The starting design is a 64-residue minibinder that lays two helices against a mostly helical surface of its target, a DUF4268 domain-containing protein from Crocinitomicaceae.

Target sequence: MLSKEERKLMNQVFWTRFKEQAGIFKGENGNKINWVNYPTRLKPLYIRLTVDKTCARFSIEIQDKDEGIRDIIWEQMIELKKVLETEMGTYGEWEKIQFNLSNQPISRISWIKEDINIYHKEDHQKAYDFLIDTLRRFDRFYNTYGDILIGLVK

Starting binder: MARRSKYSEKRREKYFFAFMKSLVNSASHLSPERVLSKILLFMDFMDMTPEEFAEYLKKFLEEQ

This is the structural model for those sequences.
């Protein structure tokens, strides 16, 4: 069993090595991208990466206290669903109403790699491969359609 | 679902121009197959025929 200190260190090592591996890839336009904290250029829209004892998760999160803003973005994402899922390579998990860890209302669309445990070093490369591939697919989608989403709210 | 065009003509033109600027900006990094894929996906999203695409492309080129 790993101690609390060992779990904290493995988490730090995991994300440090992820950043190193992801950093060799550029965006579809040849630009350098901060893959760990993807720049959506739209304040209510976040890309979240999580890896725990059960899975690796890539999520598009729509977070704003104003339900109207969340609904506008969500409805445009629904209209883009076929394009998005084609670029991502498979169906996402679409959750119009969800709550984050601070109990704030969000909308969330996820892709998940099962059977990943962040505390099992043998799982790390599988998680990196999944997260990097998924991020690069999302970037290809967002490079084309991001301005459409940004224009809805600005 | 039964809507013929979900966007006004002005909105369709705006989205087409954004699409084309994105495509031009990325073109040097794309295979021909990837370019075609992006076009077909965009046309499907917009419910746009090849004839309509050509008309919007003409407008785009005239404004460059």
């Amino acid at each position: 069993m790993l101690s609390k200190e060992e779990r904290k260190l493995m988490n730090q090592v995991f994300w440090t090595r992820f950043k190193e591996q992801a950093g060799i890839f550029k965006g579809e336009n040849g630009n350098k991208i901060n893959w760990v904290n993807y720049p959506t250029r739209l304040k209510p829209l976040y890309i979240r990466l999580t890896v725990d004892k059960t899975c690796a998760r890539f999520s598009i999160e729509i977070q704003d206290k104003d339900e109207g803003i969340r609904d506008i973005i969500w409805e445009q994402m629904i209209e883009l669903k076929k394009v998005l899922e084609t670029e991502m390579g498979t169906y996402g998990e679409w959750e119009k109403i969800q709550f984050n860890l601070s109990n704030q209302p969000i909308s969330r669309i996820s892709w998940i790699k099962e059977d990943i445990n962040i505390y099992h070093k043998e799982d790390h490369q599988k998680a990196y491969d999944f997260l990097i591939d998924t991020l690069r697919r999302f970037d290809r989608f967002y490079n084309t359609y991001g301005d459409i989403l940004i224009g809805l709210v600005k | 679902m039964a809507r013929r065009s979900k966007y006004s003509e002005k909105r369709r033109e705006k989205y087409f121009f954004a699409f084309m600027k994105s495509l031009v900006n990325s073109a040097s990094h794309l295979s021909p197959e990837r370019v075609l894929s992006k076009i077909l996906l965009f046309m499907d999203f917009m419910d746009m025929t090849p004839e309509e695409f050509a008309e919007y492309l003409k407008k785009f080129l005239e404004e460059q």

All structures and effects on binding here are computational predictions, not measurements. Target residues are always labelled as such; all others belong to the binder.

On the first helix, Y15 and F19 rest against target I148 and T144, while S22 and H29 hydrogen-bond to the target backbone. On the second, L41, F42 and F45 form a hydrophobic face, flanked by salt bridges from R34, K38 and D44. Each design is made from the best so far, called the reference, and its edits carry forward only if it does better.

## Design 1

Problem: If we introduce H29N/L41T, should we expect the binder to improve?

Solution: No, expect a large decline. The new asparagine keeps the hydrogen bond to the backbone of target N29 but loses target G30. The smaller, more polar T41 touches target V83 instead of T86 and E87, and F42 loses target Y145. Either edit could be responsible.

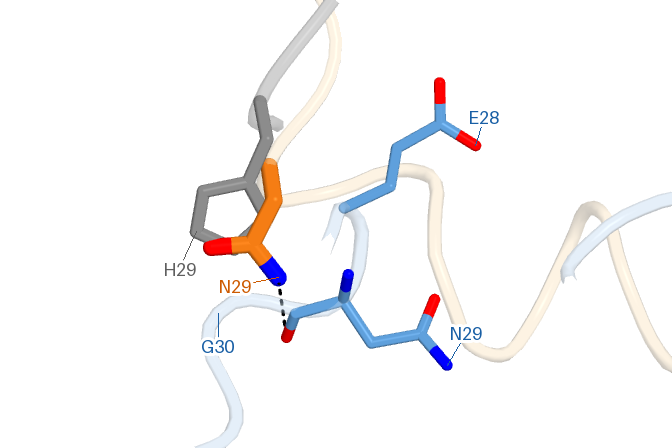
H29N beside target E28, N29 and G30, with the old side chain gray, the new one orange and target residues blue. Each close-up shows one of several predicted models, with close polar atoms joined by dashes; the description keeps to bonds found in a majority of the models.

## Design 2

Problem: Predict the direction in which F45Y shifts affinity.

Solution: Downward; predicted affinity drops sharply. F45 nestles among target E79, L80, V83 and Y145, whereas the variant cannot be placed reliably. This largely nonpolar pocket may accommodate an added hydroxyl poorly.

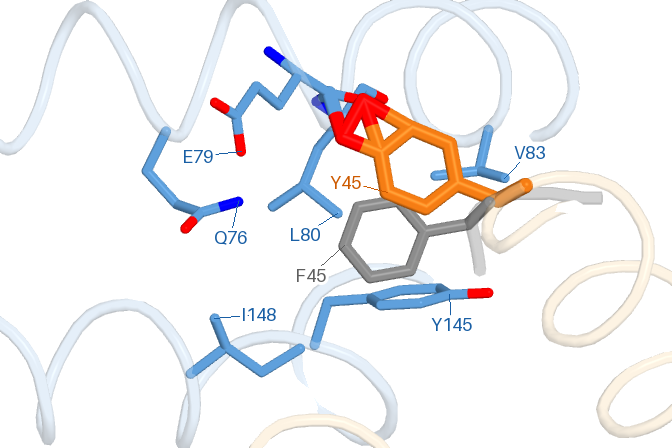
F45Y among target E79, L80, V83 and Y145.

## Design 3

Problem: Would you expect N25L to help the binder engage the target?

Solution: No, it is predicted to hinder engagement. N25 only grazes target N29, but L25 settles against target W94, outside the original site. H29 loses its backbone hydrogen bond and R34 its salt bridge to target E28, suggesting that the new hydrophobic side chain draws the binder out of position.

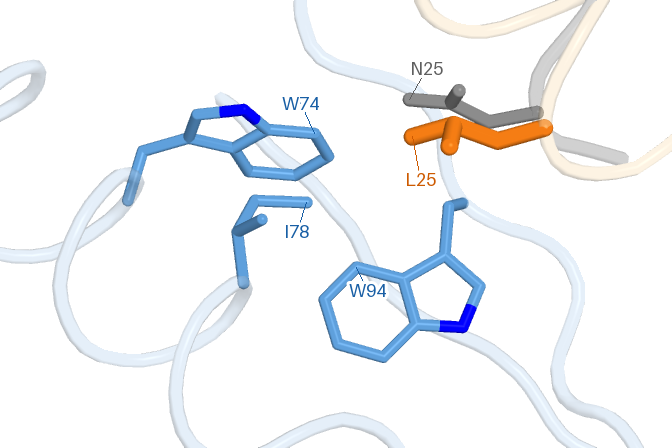
N25L near target W74, I78 and W94, with the old binder laid onto the new pose.

## Design 4

Problem: Does the F19W variant hold onto the target as well as the reference?

Solution: No, it is predicted to hold on far less well. Both rings lie against target T144, so the contacts do not explain the loss. Tryptophan may simply be too bulky here.

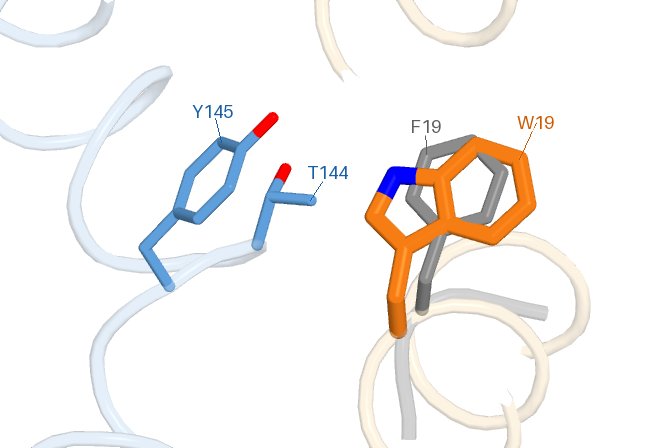
F19W beside target T144 and Y145.

## Design 5

Problem: Weaker or stronger: the binder with F42P?

Solution: Much weaker, by prediction. F42 leans on target Y145, and the variant finds no convincing fit. Proline removes the aromatic ring and lacks the backbone NH used in helical hydrogen bonds, so it probably also distorts the second helix.

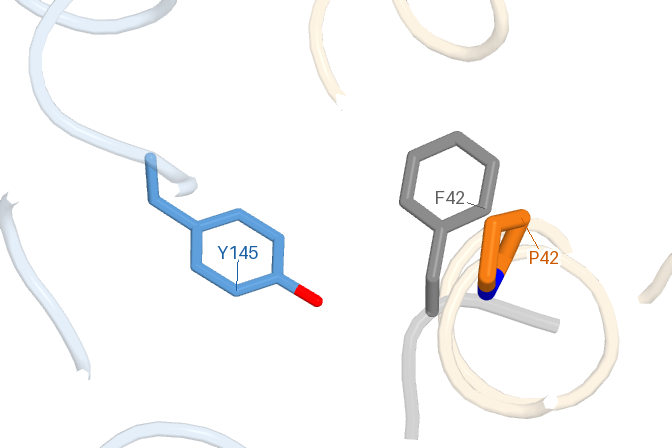
F42P beside target Y145, with the variant laid onto the reference pose.

## Design 6

Problem: What's the binding outcome of S22K/H29F?

Solution: A predicted reduction. K22 trades serine's hydrogen bond to the backbone of target N143 for a position near the like-charged target R41. F29 still covers target N29 and G30 but cannot make histidine's hydrogen bond. New bonds from S26 to target N143 and from K38 to the backbone of target R140 apparently do not compensate.

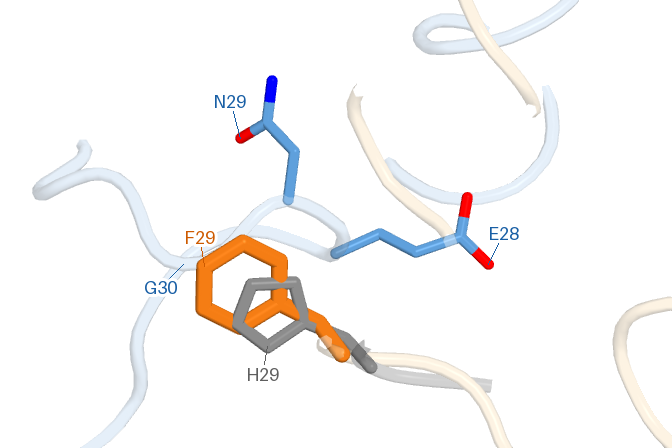
H29F beside target E28, N29 and G30.

## Design 7

Problem: Should we expect the binder to improve with K6H/F42Y?

Solution: No, expect a steep decline. In the reference, K6 lies against target E79 and F42 against target Y145. The variant's placement is uncertain, so contacts cannot tell us whether losing the lysine or adding the hydroxyl matters more.

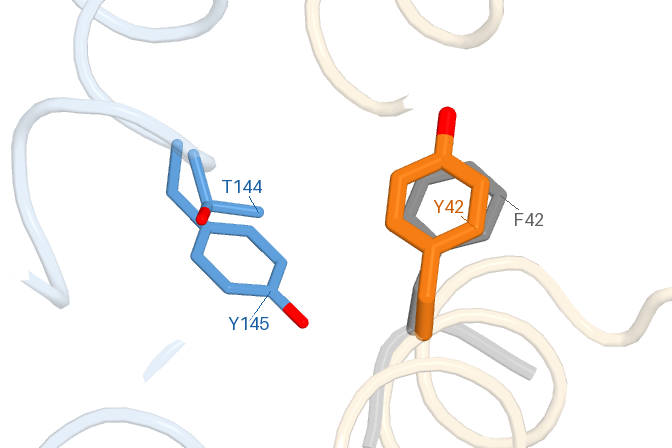
F42Y beside target T144 and Y145.

## Design 8

Problem: Predict which way Y7H/F45Y moves affinity.

Solution: Far downward, in the computed result. H7 keeps the hydrogen bond to target E79 but loses the one to target Q76. Y45 now bonds to that glutamine, yet gives up target Y145. Since F45Y also fares badly alone, its new polar contact seems a poor exchange for aromatic packing.

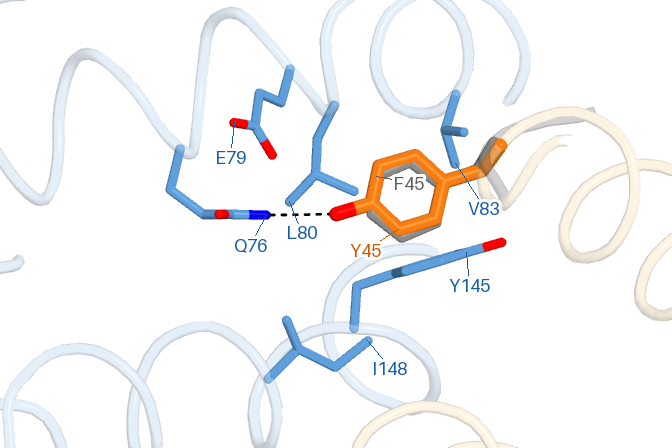
F45Y with target Q76, E79, L80, V83 and Y145.

## Design 9

Problem: Would you expect Y15F/S22F to help engagement?

Solution: No, it is expected to hinder engagement severely, and no dependable bound arrangement emerges. In the reference, Y15 touches target I148 and S22 bonds to the backbone of target N143. Phenylalanine at 22 cannot make that bond and adds bulk, though the two edits' effects cannot be separated.

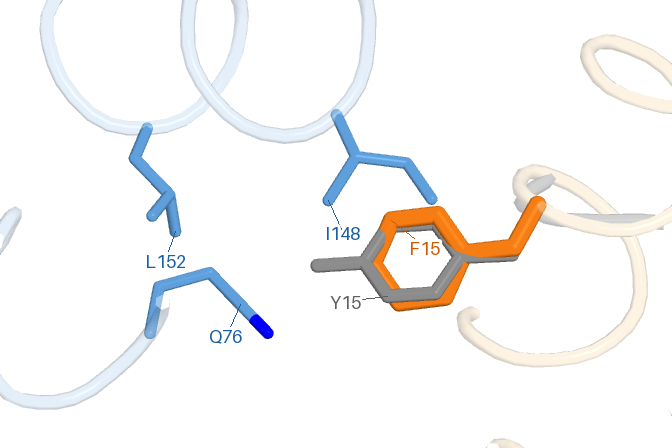
Y15F near target Q76, I148 and L152, with the variant laid onto the reference pose.

## Design 10

Problem: Does the H29N/K38R variant still hold on as well?

Solution: No, its predicted hold is far poorer, with no clear docking position. In the reference, H29 grips the target loop at N29 and G30, while K38 links to target E28 and T144. Arginine keeps the charge but changes the geometry. H29N also appears in Design 1, though never alone, so the cause stays open.

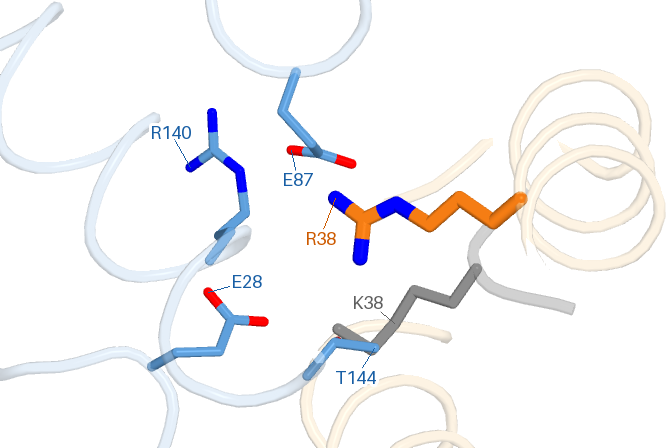
K38R among target E28, E87, R140 and T144.

## Design 11

Problem: Weaker or stronger: the binder with A18L?

Solution: Stronger, by prediction. A18 makes no lasting contact, whereas leucine reaches target D147 and I148. Burying more nonpolar surface apparently outweighs the loss of the S22 hydrogen bond to target N143. The A18L design becomes the reference.

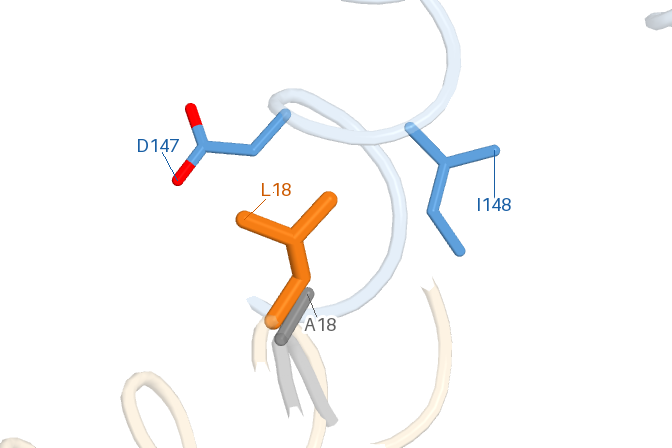
A18L beside target D147 and I148.

## Design 12

Problem: What's the binding outcome of Y15Q/L18I?

Solution: A reduction in predicted binding. I18 keeps leucine's partners, but the polar Q15 only brushes target I148 and L152. Y7 loses its bond to target Q76, while R11 gains contacts with target Q76 and L152, and K14 with target G151. Thinner hydrophobic packing at 15 is a plausible cause, although isoleucine's different shape at 18 may contribute.

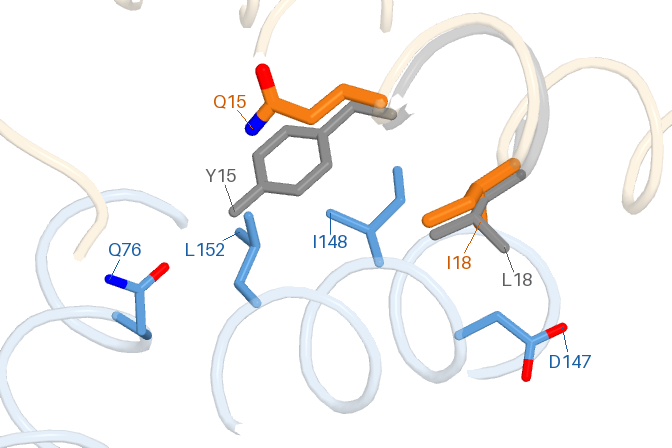
L18I and Y15Q near target Q76, D147, I148 and L152.

## Design 13

Problem: If we introduce S22G, should the binder improve?

Solution: No, expect a large decline. S22 now only skims target N143 and T144, so lost contacts hardly explain why the variant has no reliable placement. Glycine's flexibility may destabilize the first helix.

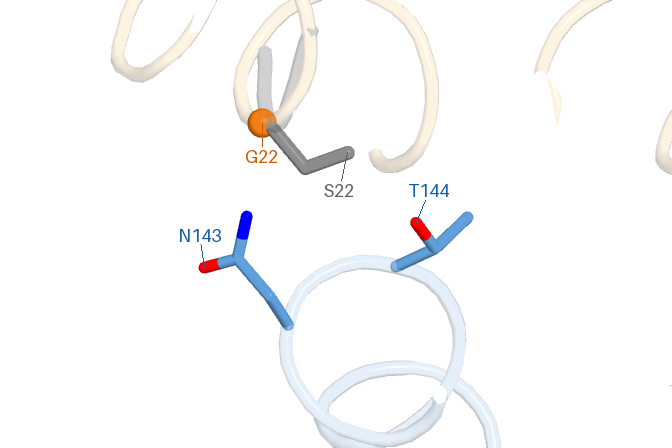
S22G beside target N143 and T144, with the variant laid onto the reference pose.

## Design 14

Problem: Predict how F19N/L30G shifts affinity.

Solution: Downward; modelled affinity falls greatly, and the binder's position becomes uncertain. F19 covers target T144 and L30 rests on target E28. Replacing both hydrophobic side chains probably removes support at two separate points.

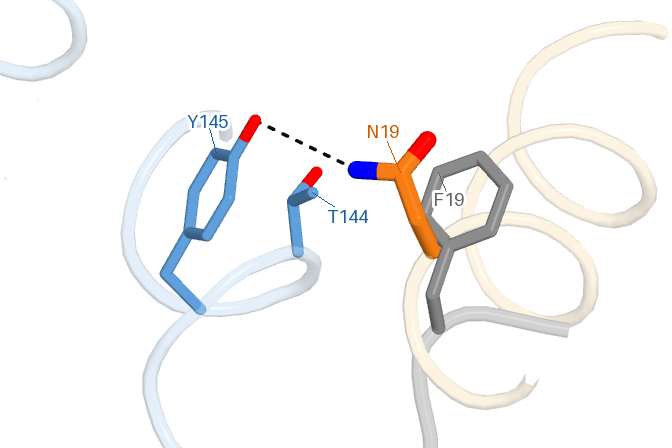
F19N beside target T144 and Y145.

## Design 15

Problem: Would you expect N25Y/S26A to help the binder engage?

Solution: No, predicted engagement is far worse, with no trustworthy fit. N25 and S26 make only glancing contact around target N29, so the old contacts explain little. As with N25L, a larger, more hydrophobic residue at 25 may favor competing placements.

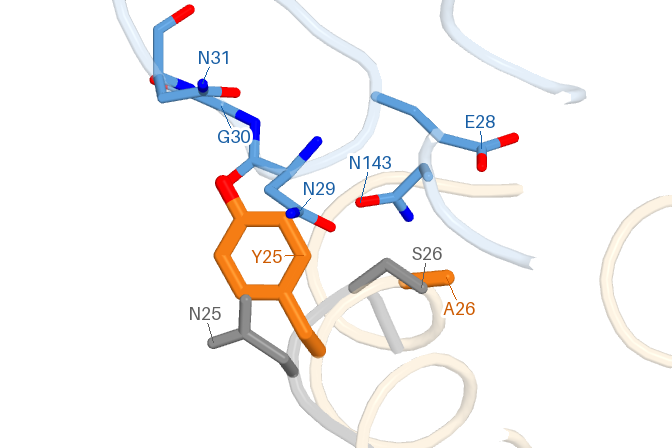
N25Y and S26A near target E28, N29, G30 and N143, with the variant laid onto the reference pose.

## Design 16

Problem: Does the Y15I/S37E variant hold on as well as the reference?

Solution: Yes, and it is predicted to hold on better. I15 keeps target I148 and adds target L152, which Y7 and R11 now also touch. Position 37 has no stable contact before or after. Closer hydrophobic packing is the likelier explanation, though E37 could help through charge or helix stability. Both edits join A18L in the reference.

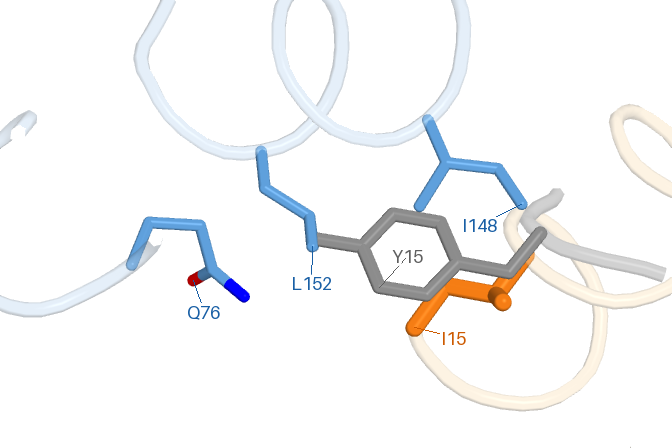
Y15I beside target Q76, I148 and L152.

## Design 17

Problem: Weaker or stronger: the binder with S22Y/K38T?

Solution: Weaker, as computed. Y22 bonds to target E28 and covers target N143 and T144 more fully than serine does. However, the short T38 loses lysine's salt bridge to target E28 and its hydrogen bonds to target R140 and T144, and H29 leaves the target loop. These losses seem to outweigh the gains, which include new contacts from R11 and F45.

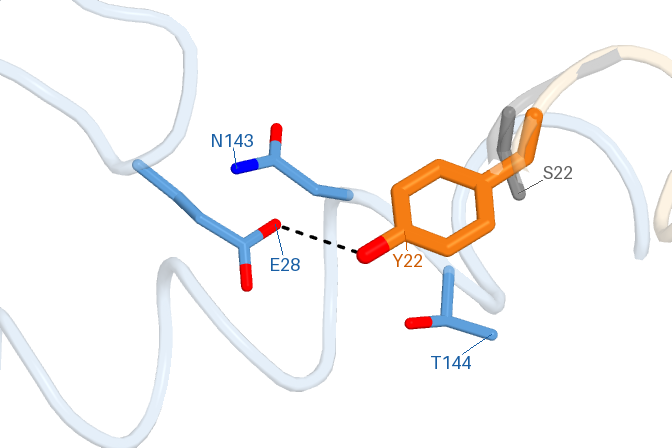
S22Y near target E28, N143 and T144.

## Design 18

Problem: What's the binding outcome of L18F/F42L?

Solution: A large predicted reduction, with no well-defined complex. L18 fits against target D147 and I148, and F42 against target Y145. Both replacements are still hydrophobic, which suggests that shape matters at one or both positions.

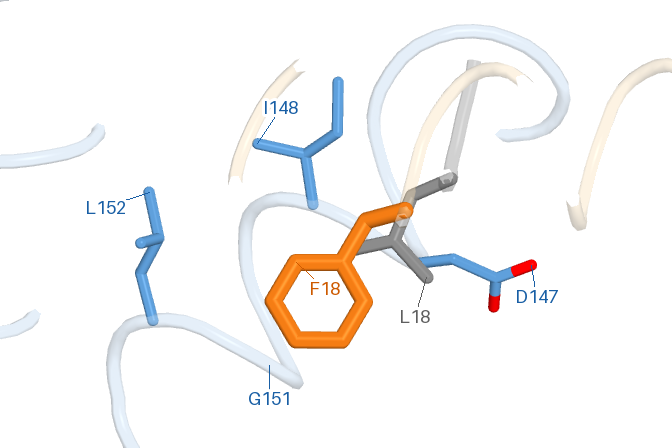
L18F near target D147, I148, G151 and L152.

## Design 19

Problem: If we introduce R11E, should we expect improvement?

Solution: No, expect no meaningful change. R11 touches target L152, while E11 has no consistent partner. Even reversing the charge has little effect, so this contact seems dispensable. The reference keeps R11.

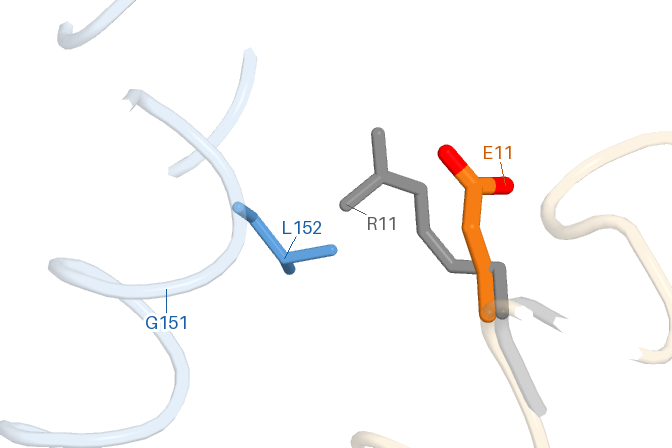
R11E near target G151 and L152.

## What the target wants

The best overall is Design 16, carrying Y15I/A18L/S37E. It is predicted to bind far better than the start, with a confidently modelled interface.

Final binder: MARRSKYSEKRREKIFFLFMKSLVNSASHLSPERVLEKILLFMDFMDMTPEEFAEYLKKFLEEQ

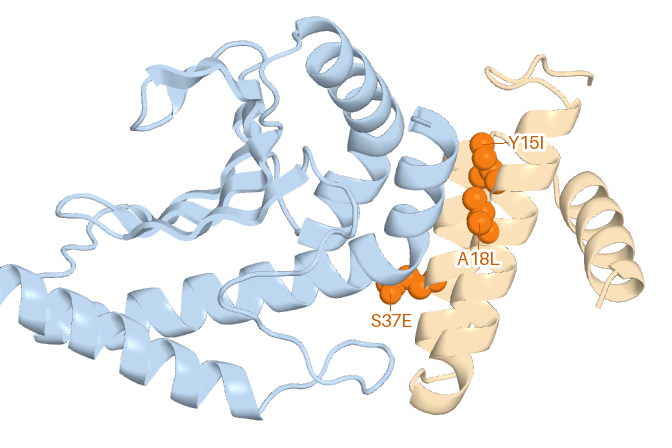
The final complex, with the target pale blue, the binder pale orange and the side chains changed by Y15I/A18L/S37E as orange spheres.

The predictions favor medium-sized aliphatic side chains facing target I148 and its neighbours: leucine at 18, whose benefit is seen alone, and probably isoleucine at 15. They also favor keeping phenylalanine at 19 against target T144, at 42 against target Y145, and at 45 among target L80, V83 and Y145.

Around this core, the favored design keeps H29 bonded to the backbone of target N29, positive R34 and K38 paired with target E28, and negative D44 paired with target K82, although none of these is tested by a single edit. Position 11 appears tolerant.

The predictions argue against proline or glycine within the helices, tryptophan at 19, a hydroxyl on the ring at 45, and bulky hydrophobic residues at 25. They favor extending the hydrophobic contact while preserving the aromatic packing and salt bridges already in place.